The target is a Dabb family protein from Bacillaceae.

Target sequence: MKHQIEHLVFFKFKEGTQEIDKNELVNRFRSLEGNIPGLESVSVGLNTTVEQEFADYEFGMRMLFENREMLAAYQLHPNHLEAVQLVGDIVDDVALVDFEISKL

Starting nanobody, numbered sequentially along the chain: QVQLQESGGGLVQAGGSLRLSCAASGRTDSIYQIGWFRQAPGKEREFVATIILRTDRTYYTDSVKGRFTISRDNAKNTVYLQMNSLKPDDTAVYYCAARVIYRGDDGGFQIANYWGQGTQVTVSS

Here is the predicted structure of the unmutated complex.
């Protein structure tokens, strides 16, 4: 049985990070849709959670990959590197959640 | 903070074999994943194979499954790509890439990627 992979990524931004840089990061990751082999869809945005005790991760992203191989390749892909360069500049912390879903 | 150097490329007849090496230096204890990409003239760089260093899990693009094997040495500073049953379509510059995970200033984890300079593989018919 083949499984698609849900790849969830959450960032905390460094203190003093400007909104323009946060939005640039969103745009860089959103632009990966259609440009990464095996990446089926991207949803990405800044956190709008009302309950402040649960809003520490200001950035959320969901990527759907065709399979585990395509996720592993993506992590090293040149287009991913461009997005990761900005991550190093403005992100304090990264949390990742990956899980399988059944492909029909 | 991590440097990668590929070696082992060259000219080989179709059906032959080559072993590529990717030697990592610098802060190598932070490397999570090493992989190979290749780029033929006029084409985009494409994924070939990767190894997850903590688990030794390996992944391959379909066109190389059963012919190529990615592995690493005991010191875990060098990753190899054994290429068997080579075809003219395998002709490309082969690049090594590393994904590095390290602690940030606040104790959180950060991600960076590094690339080598490439090594030419040419498979003659």
């Amino acid at each position: 049985m083949k499984h698609q992979i849900e790849h969830l990524v959450f960032f905390k931004f460094k203190e003093g990070t400007q909104e323009i840089d946060k939005n640039e990061l969103v745009n860089r990751f959103r632009s990966l849709e259609g440009n990464i082999p095996g990446l089926e869809s991207v949803s990405v945005g800044l956190n709008t959670t009302v309950e402040q005790e649960f809003a520490d991760y200001e950035f959320g992203m969901r990527m759907l990959f065709e399979n585990r191989e395509m996720l592993a390749a993506y992590q090293l892909h040149p287009n991913h590197l461009e997005a990761v360069q900005l991550v190093g500049d403005i992100v304090d912390d990264v949390a990742l959640v990956d899980f399988e879903i059944s492909k029909l | 903070q991590v440097q990668l150097q590929e070696s082992g490329g060259g000219l080989v007849q179709a059906g032959g074999s080559l072993r590529l090496s990717c030697a990592a230096s610098g802060r190598t204890d932070s490397i999570y994943q090493i992989g190979w990409f290749r780029q033929a003239p006029g084409k985009e760089r494409e994924f070939v194979a990767t190894i997850i260093l903590r688990t030794d899990r390996t992944y391959y693009t379909d066109s190389v499954k059963g012919r190529f094997t990615i592995s690493r040495d005991n010191a875990k500073n060098t990753v190899y790509l054994q290429m068997n049953s080579l075809k003219p379509d395998d002709t490309a510059v082969y690049y090594c890439a590393a994904r590095v995970i390290y602690r940030g200033d606040d104790g959180g984890f950060q991600i960076a990627n590094y690339w080598g300079q490439g090594t030419q593989v040419t498979v003659s018919s």

Every structure and outcome here is a computed prediction, and none has been measured in an experiment.

Step 1 makes D106N/Q110H in the nanobody's CDR3, and predicted binding is improved. Binder D106 had placed a negative charge near target D92, while Q110 hydrogen-bonded to the backbone of target V91 and D92. Neither new residue holds a consistent contact in this model. Replacing the acid with a neutral amide plausibly relieves repulsion, but the paired substitutions cannot be credited separately. Both are kept, and this design becomes the incumbent.

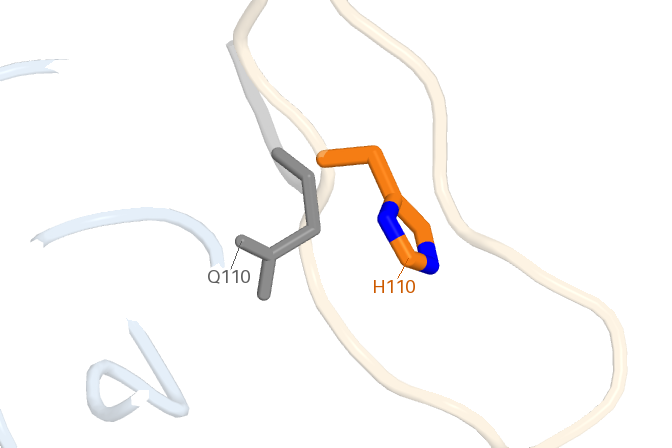
Q110H, with the old binder overlaid on the new pose, the old side chain in gray and the new in orange; target residues, blue in the close-ups, are too distant to appear here. The close-ups each come from a single predicted structure, whose polar contacts are dashed; the description keeps to bonds found in a majority of the models.

Step 2 tries T50D/F109Y, which is predicted to bind far worse. In the incumbent, T50 of CDR2 only grazes target A72 and L76, and F109 of CDR3 lightly brushes target V91, D92 and V94. The variant cannot be placed reliably on the target, so there are no new contacts to interpret. A carboxylate beside alanine and leucine may be costly to shield from water, though the added hydroxyl at 109 could also be responsible. Neither substitution is kept.

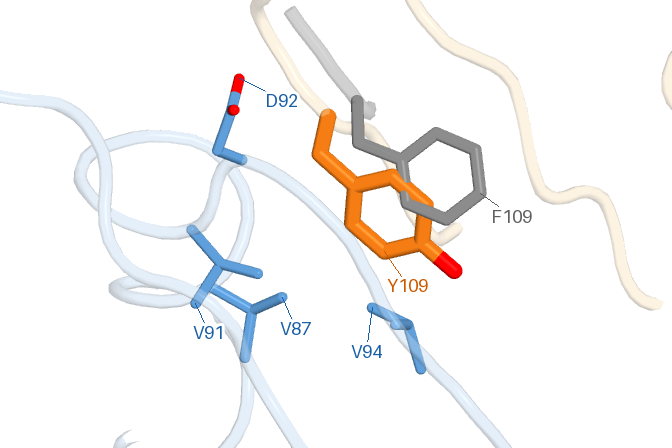
F109Y beside target V87, V91, D92 and V94.

With Y59K in step 3, predicted binding is much weaker. The tyrosine, in CDR2, lies against target R68, E69 and A72 on a helix, and the lysine variant has no dependable pose. Lysine could in principle pair with E69, but it also brings a positive charge toward R68 and gives up a broad, flat ring. Either change may contribute, and Y59 stays.

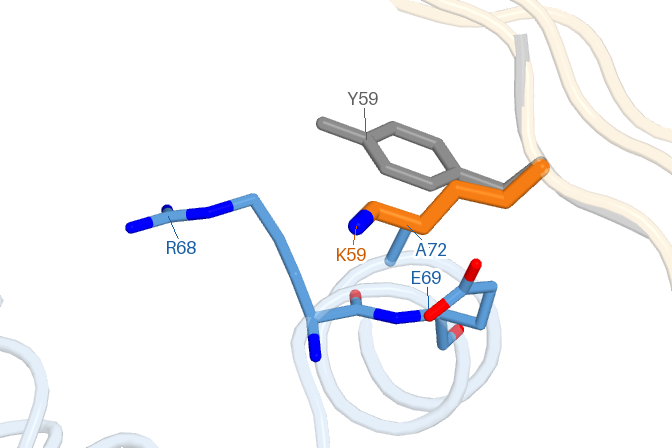
Y59K, with the variant overlaid on the earlier design's pose, near target R68, E69 and A72.

Step 4 introduces R99W in CDR3, and the design is predicted to bind worse. The arginine both rests against target Q75 and hydrogen-bonds to it. Tryptophan keeps the packing and reaches target H80, while binder N113 picks up target L81, but the hydrogen bond is gone. More contact does not help here, perhaps because a long, flexible, polar side chain fits beside Q75 more easily than a rigid ring. The incumbent is unchanged.

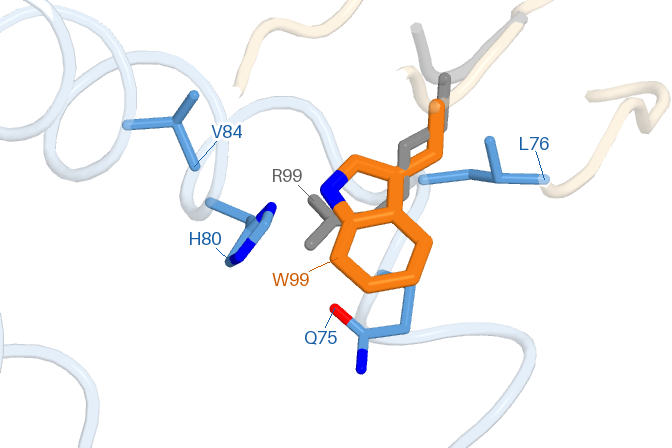
R99W among target Q75, L76, H80 and V84.

Y59L, in step 5, reduces predicted binding. Leucine still lies against target R68 and E69 but no longer reaches A72. Elsewhere, binder D62 gains a salt bridge to target K2, and binder F37 loses contact with target P78. Since leucine is uncharged, the result suggests that the shape of the ring at 59 matters in its own right. The tyrosine is retained.

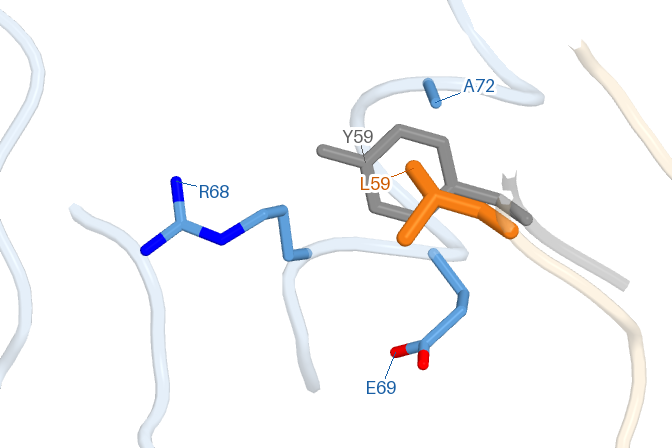
Y59L next to target R68, E69 and A72.

Step 6 combines G35S in CDR1 with A112N in CDR3, and predicted binding is sharply reduced. The original glycine just skims target L76, and the alanine just skims target V84. No reliable pose emerges for the variant. Both substitutions put a larger, polar group near a hydrophobic target side chain, so crowding or an unsatisfied polar group could explain the loss. The pair does not show which position is responsible, and both are discarded.

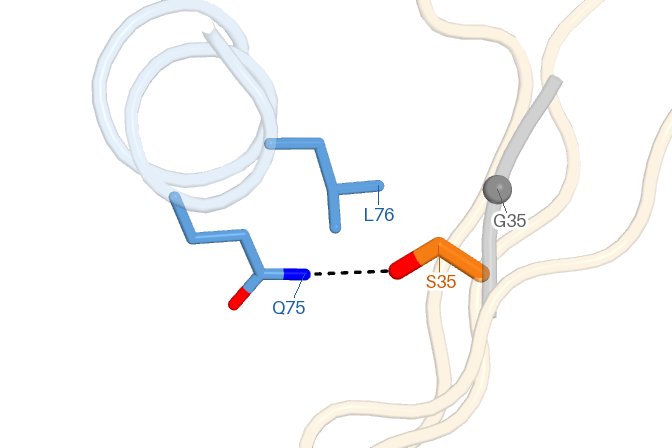
G35S near target Q75 and L76.

Step 7 places I52Y in CDR2, and the design is predicted to bind better. Isoleucine had no lasting contact with the target, whereas tyrosine lies against target A72 and hydrogen-bonds to target Q75. A ring with a polar tip seems well matched to an alanine next to a glutamine. Binder R103 also gains a hydrogen bond to the backbone of target D92. The improvement comes even though binder R99 loses its hydrogen bond to Q75 and binder F37 its contact with target P78. I52Y joins the incumbent.

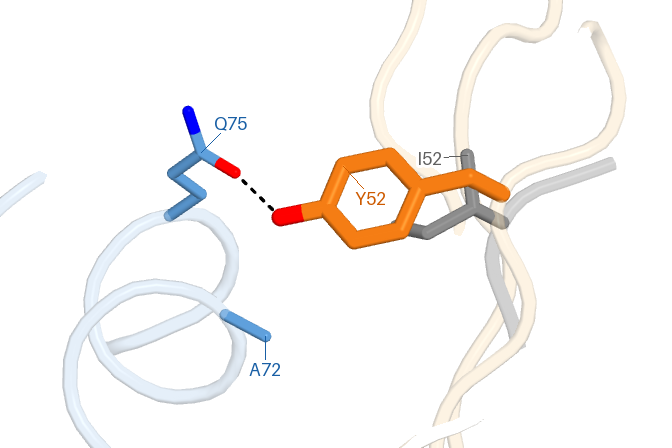
I52Y alongside target A72 and Q75.

After I111L in step 8, predicted binding is essentially unchanged. This CDR3 isoleucine sits against target V84, and leucine keeps that contact while extending to V87. Binder F37 regains target P78, binder T50 settles against target A72, and the hydrogen bond to target Q75 passes from Y52 back to R99. These shifts bring no net gain, and the valine patch appears to accept either hydrophobic isomer. The incumbent keeps I111.

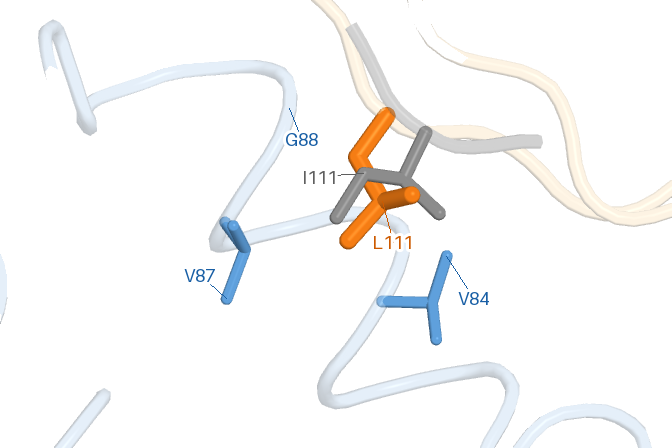
I111L with target V84, V87 and G88.

Step 9 tests Y59F, and predicted binding stays about the same. Phenylalanine covers target R68, E69 and A72 just as tyrosine does. Because the only difference is the hydroxyl, that group appears dispensable, and the comparison with lysine and leucine points to the aromatic ring as the useful part. The substitution is not carried forward.

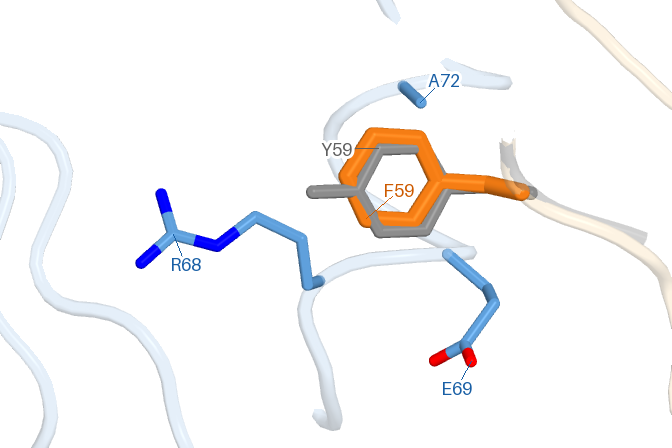
Y59F beside target R68, E69 and A72.

Step 10 makes R99H, and predicted binding is weaker. In the incumbent, the arginine simply leans on target Q75. Histidine does the same and adds a hydrogen bond to that residue's backbone. However, binder Q33 trades its hydrogen bond with the backbone of target A72 for one with Q75, and binder Y59 loses its contact with A72. The loosened hold on A72 may outweigh the new bond. Like tryptophan, this ring is a poorer occupant than arginine, which remains.

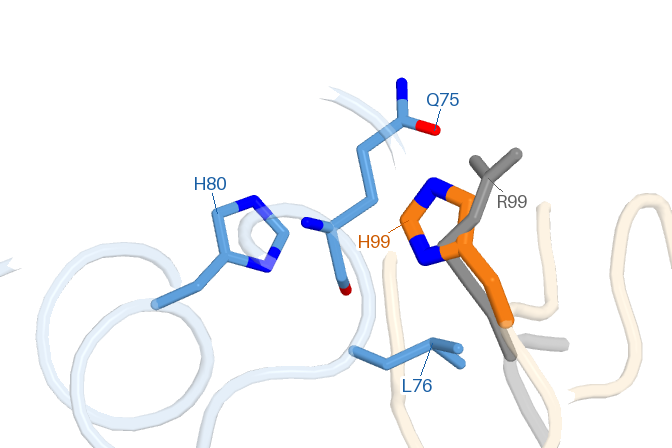
R99H near target Q75, L76 and H80.

Q33F/R99H, in step 11, is predicted to bind much worse. Q33 of CDR1 normally hydrogen-bonds to the backbone of target A72 and rests on L76, while R99 lies against target Q75. The double variant has no trustworthy pose. R99H alone caused a smaller loss, so Q33F appears to add damage, at least in this background. Phenylalanine cannot make the glutamine's hydrogen bond and may be too bulky for its place. Both substitutions are dropped.

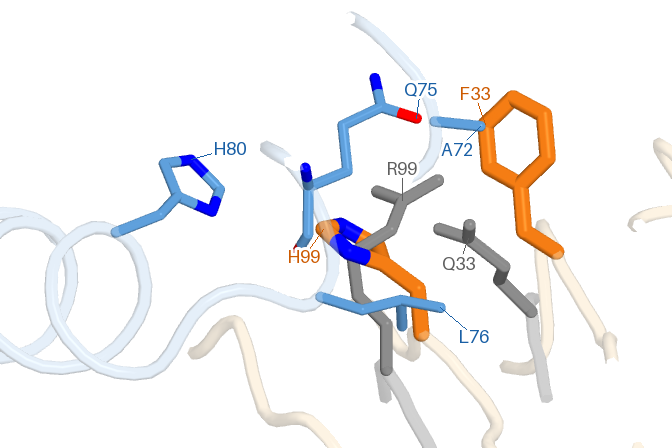
Q33F/R99H around target A72, Q75, L76 and H80.

Step 12 brings N113L into CDR3, and predicted binding is stronger. The asparagine had hydrogen-bonded to the backbone of target Q75. Leucine gives that up and nestles against target L76 and L81. Covering these leucines with a nonpolar surface is probably worth more than the lost bond, since a polar group must shed water to make such a bond in the first place. N113L enters the incumbent.

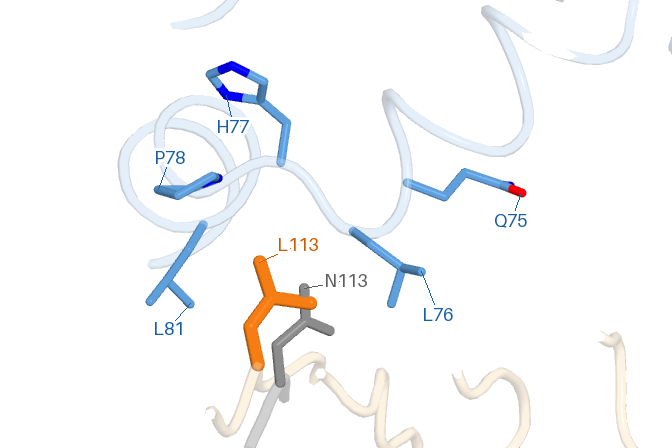
N113L among target Q75, L76, H77, P78 and L81.

With Y59R in step 13, the design is predicted to bind far worse. Arginine still lies against target R68, E69 and A72, but its positive charge now sits close to that of R68. Repulsion is a likely contributor, and would also fit the large loss with lysine. The neighbouring E69 does not seem to compensate. Y59 stays.

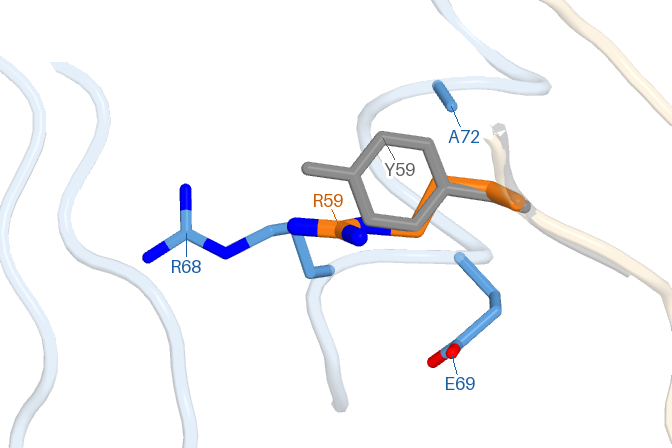
Y59R next to target R68, E69 and A72.

Step 14 tries L113Y, which leaves predicted binding about level. Tyrosine preserves the contacts with target L76 and L81 and extends to V84. Binder A97 also meets L76, and binder R99 hydrogen-bonds to the backbone of target Q75. The contacts do not explain why these additions yield no gain, though covering the leucines may already supply most of what this position offers. The incumbent keeps L113.

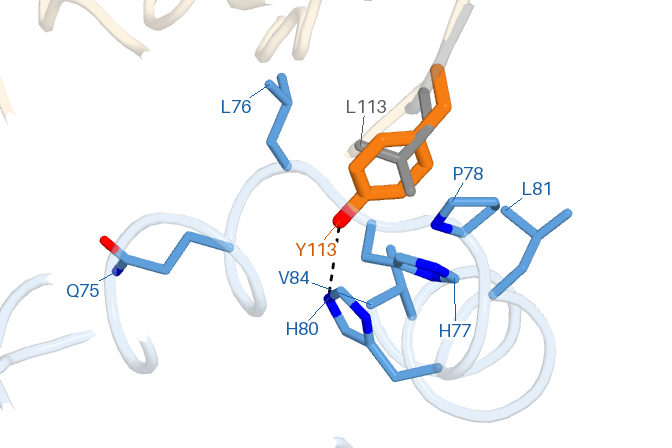
L113Y surrounded by target Q75, L76, H77, P78, H80, L81 and V84.

Step 15 pairs Y59V with A98W in CDR3, and predicted binding is reduced. Valine keeps contact with target R68, E69 and A72, and tryptophan, like the alanine before it, only grazes target L76. In the framework, F37 gains target A73 and F47 gains target E69. Binder K65 moves away from the like charge of target K2 but loses its salt bridge to E69, and the acidic binder D62 now lies near E69. Losing the ring and disturbing these charges could both matter, and an effect of A98W cannot be excluded. Neither substitution is kept.

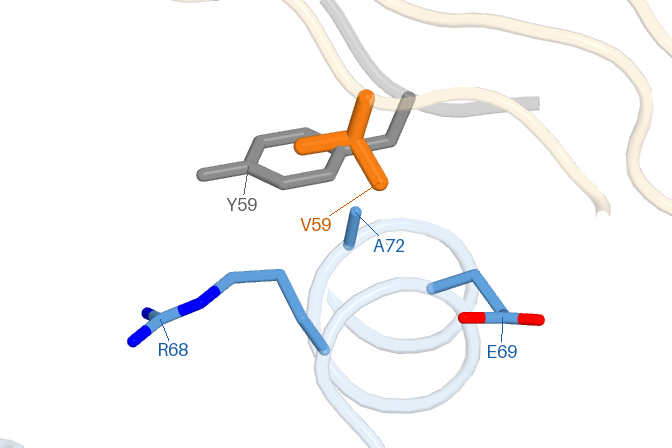
Y59V near target R68, E69 and A72.

Step 16 makes G35L, and predicted binding is far weaker. The glycine has only glancing contact with target L76, and the leucine variant finds no reliable pose. As this substitution stands alone, position 35 is itself sensitive. Together with the serine-containing variant, it suggests that glycine leaves room needed by L76 or by the nanobody's own fold. G35 stays.

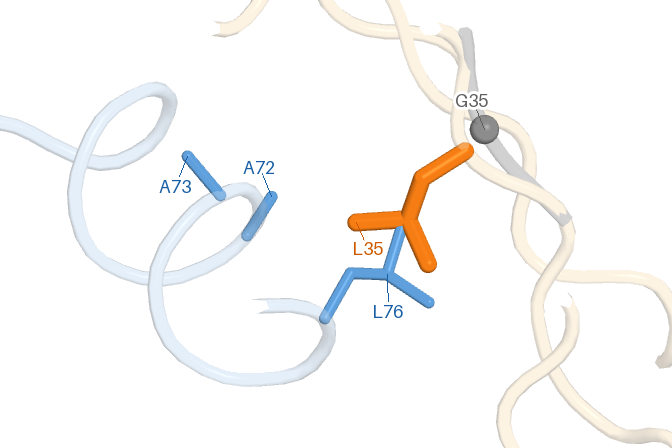
G35L, with the variant overlaid on the earlier design's pose, near target A72, A73 and L76.

The best design overall is the incumbent from step 12, carrying I52Y/D106N/Q110H/N113L. It is predicted to bind far better than the starting nanobody, and its interface is modelled with confidence.

Final sequence: QVQLQESGGGLVQAGGSLRLSCAASGRTDSIYQIGWFRQAPGKEREFVATIYLRTDRTYYTDSVKGRFTISRDNAKNTVYLQMNSLKPDDTAVYYCAARVIYRGDNGGFHIALYWGQGTQVTVSS

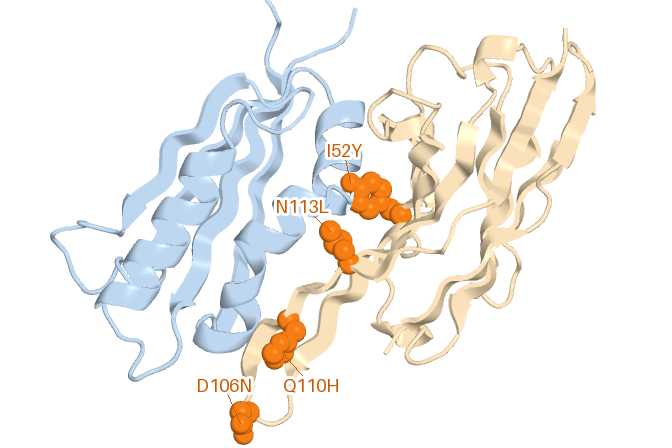
The whole final complex, with the target in pale blue, the binder in pale orange and the side chains that differ from the start as orange spheres.

The predictions favor a binder that covers the target's helical surface from R68 to G88, especially A72, Q75 and L76. They favor an aromatic ring, tyrosine or phenylalanine, at binder position 59 over target R68, E69 and A72, and tyrosine at 52 to cover A72 and hydrogen-bond to Q75. Glutamine at 33 and arginine at 99 are preferred to the rings tried there. Target L76 and L81 are best met by leucine or tyrosine at 113, and V84 by isoleucine or leucine at 111.

In the final model, binder F37, F47 and W115 add framework packing against target L76, A73 and P78, respectively, while F109 meets target V94 and H110 meets target G88. Salt bridges join binder D62 to target K2, K65 to E69, and R103 to D93. Apart from the changes at 109 and 110, made only in pairs, these positions are untested.

The predictions disfavor a positive charge or an aliphatic replacement at 59, and any enlargement of G35. More tentatively, because the evidence comes from paired substitutions, they argue against an acid near target D92 and against added charge or polarity at binder positions 50, 109 and 112.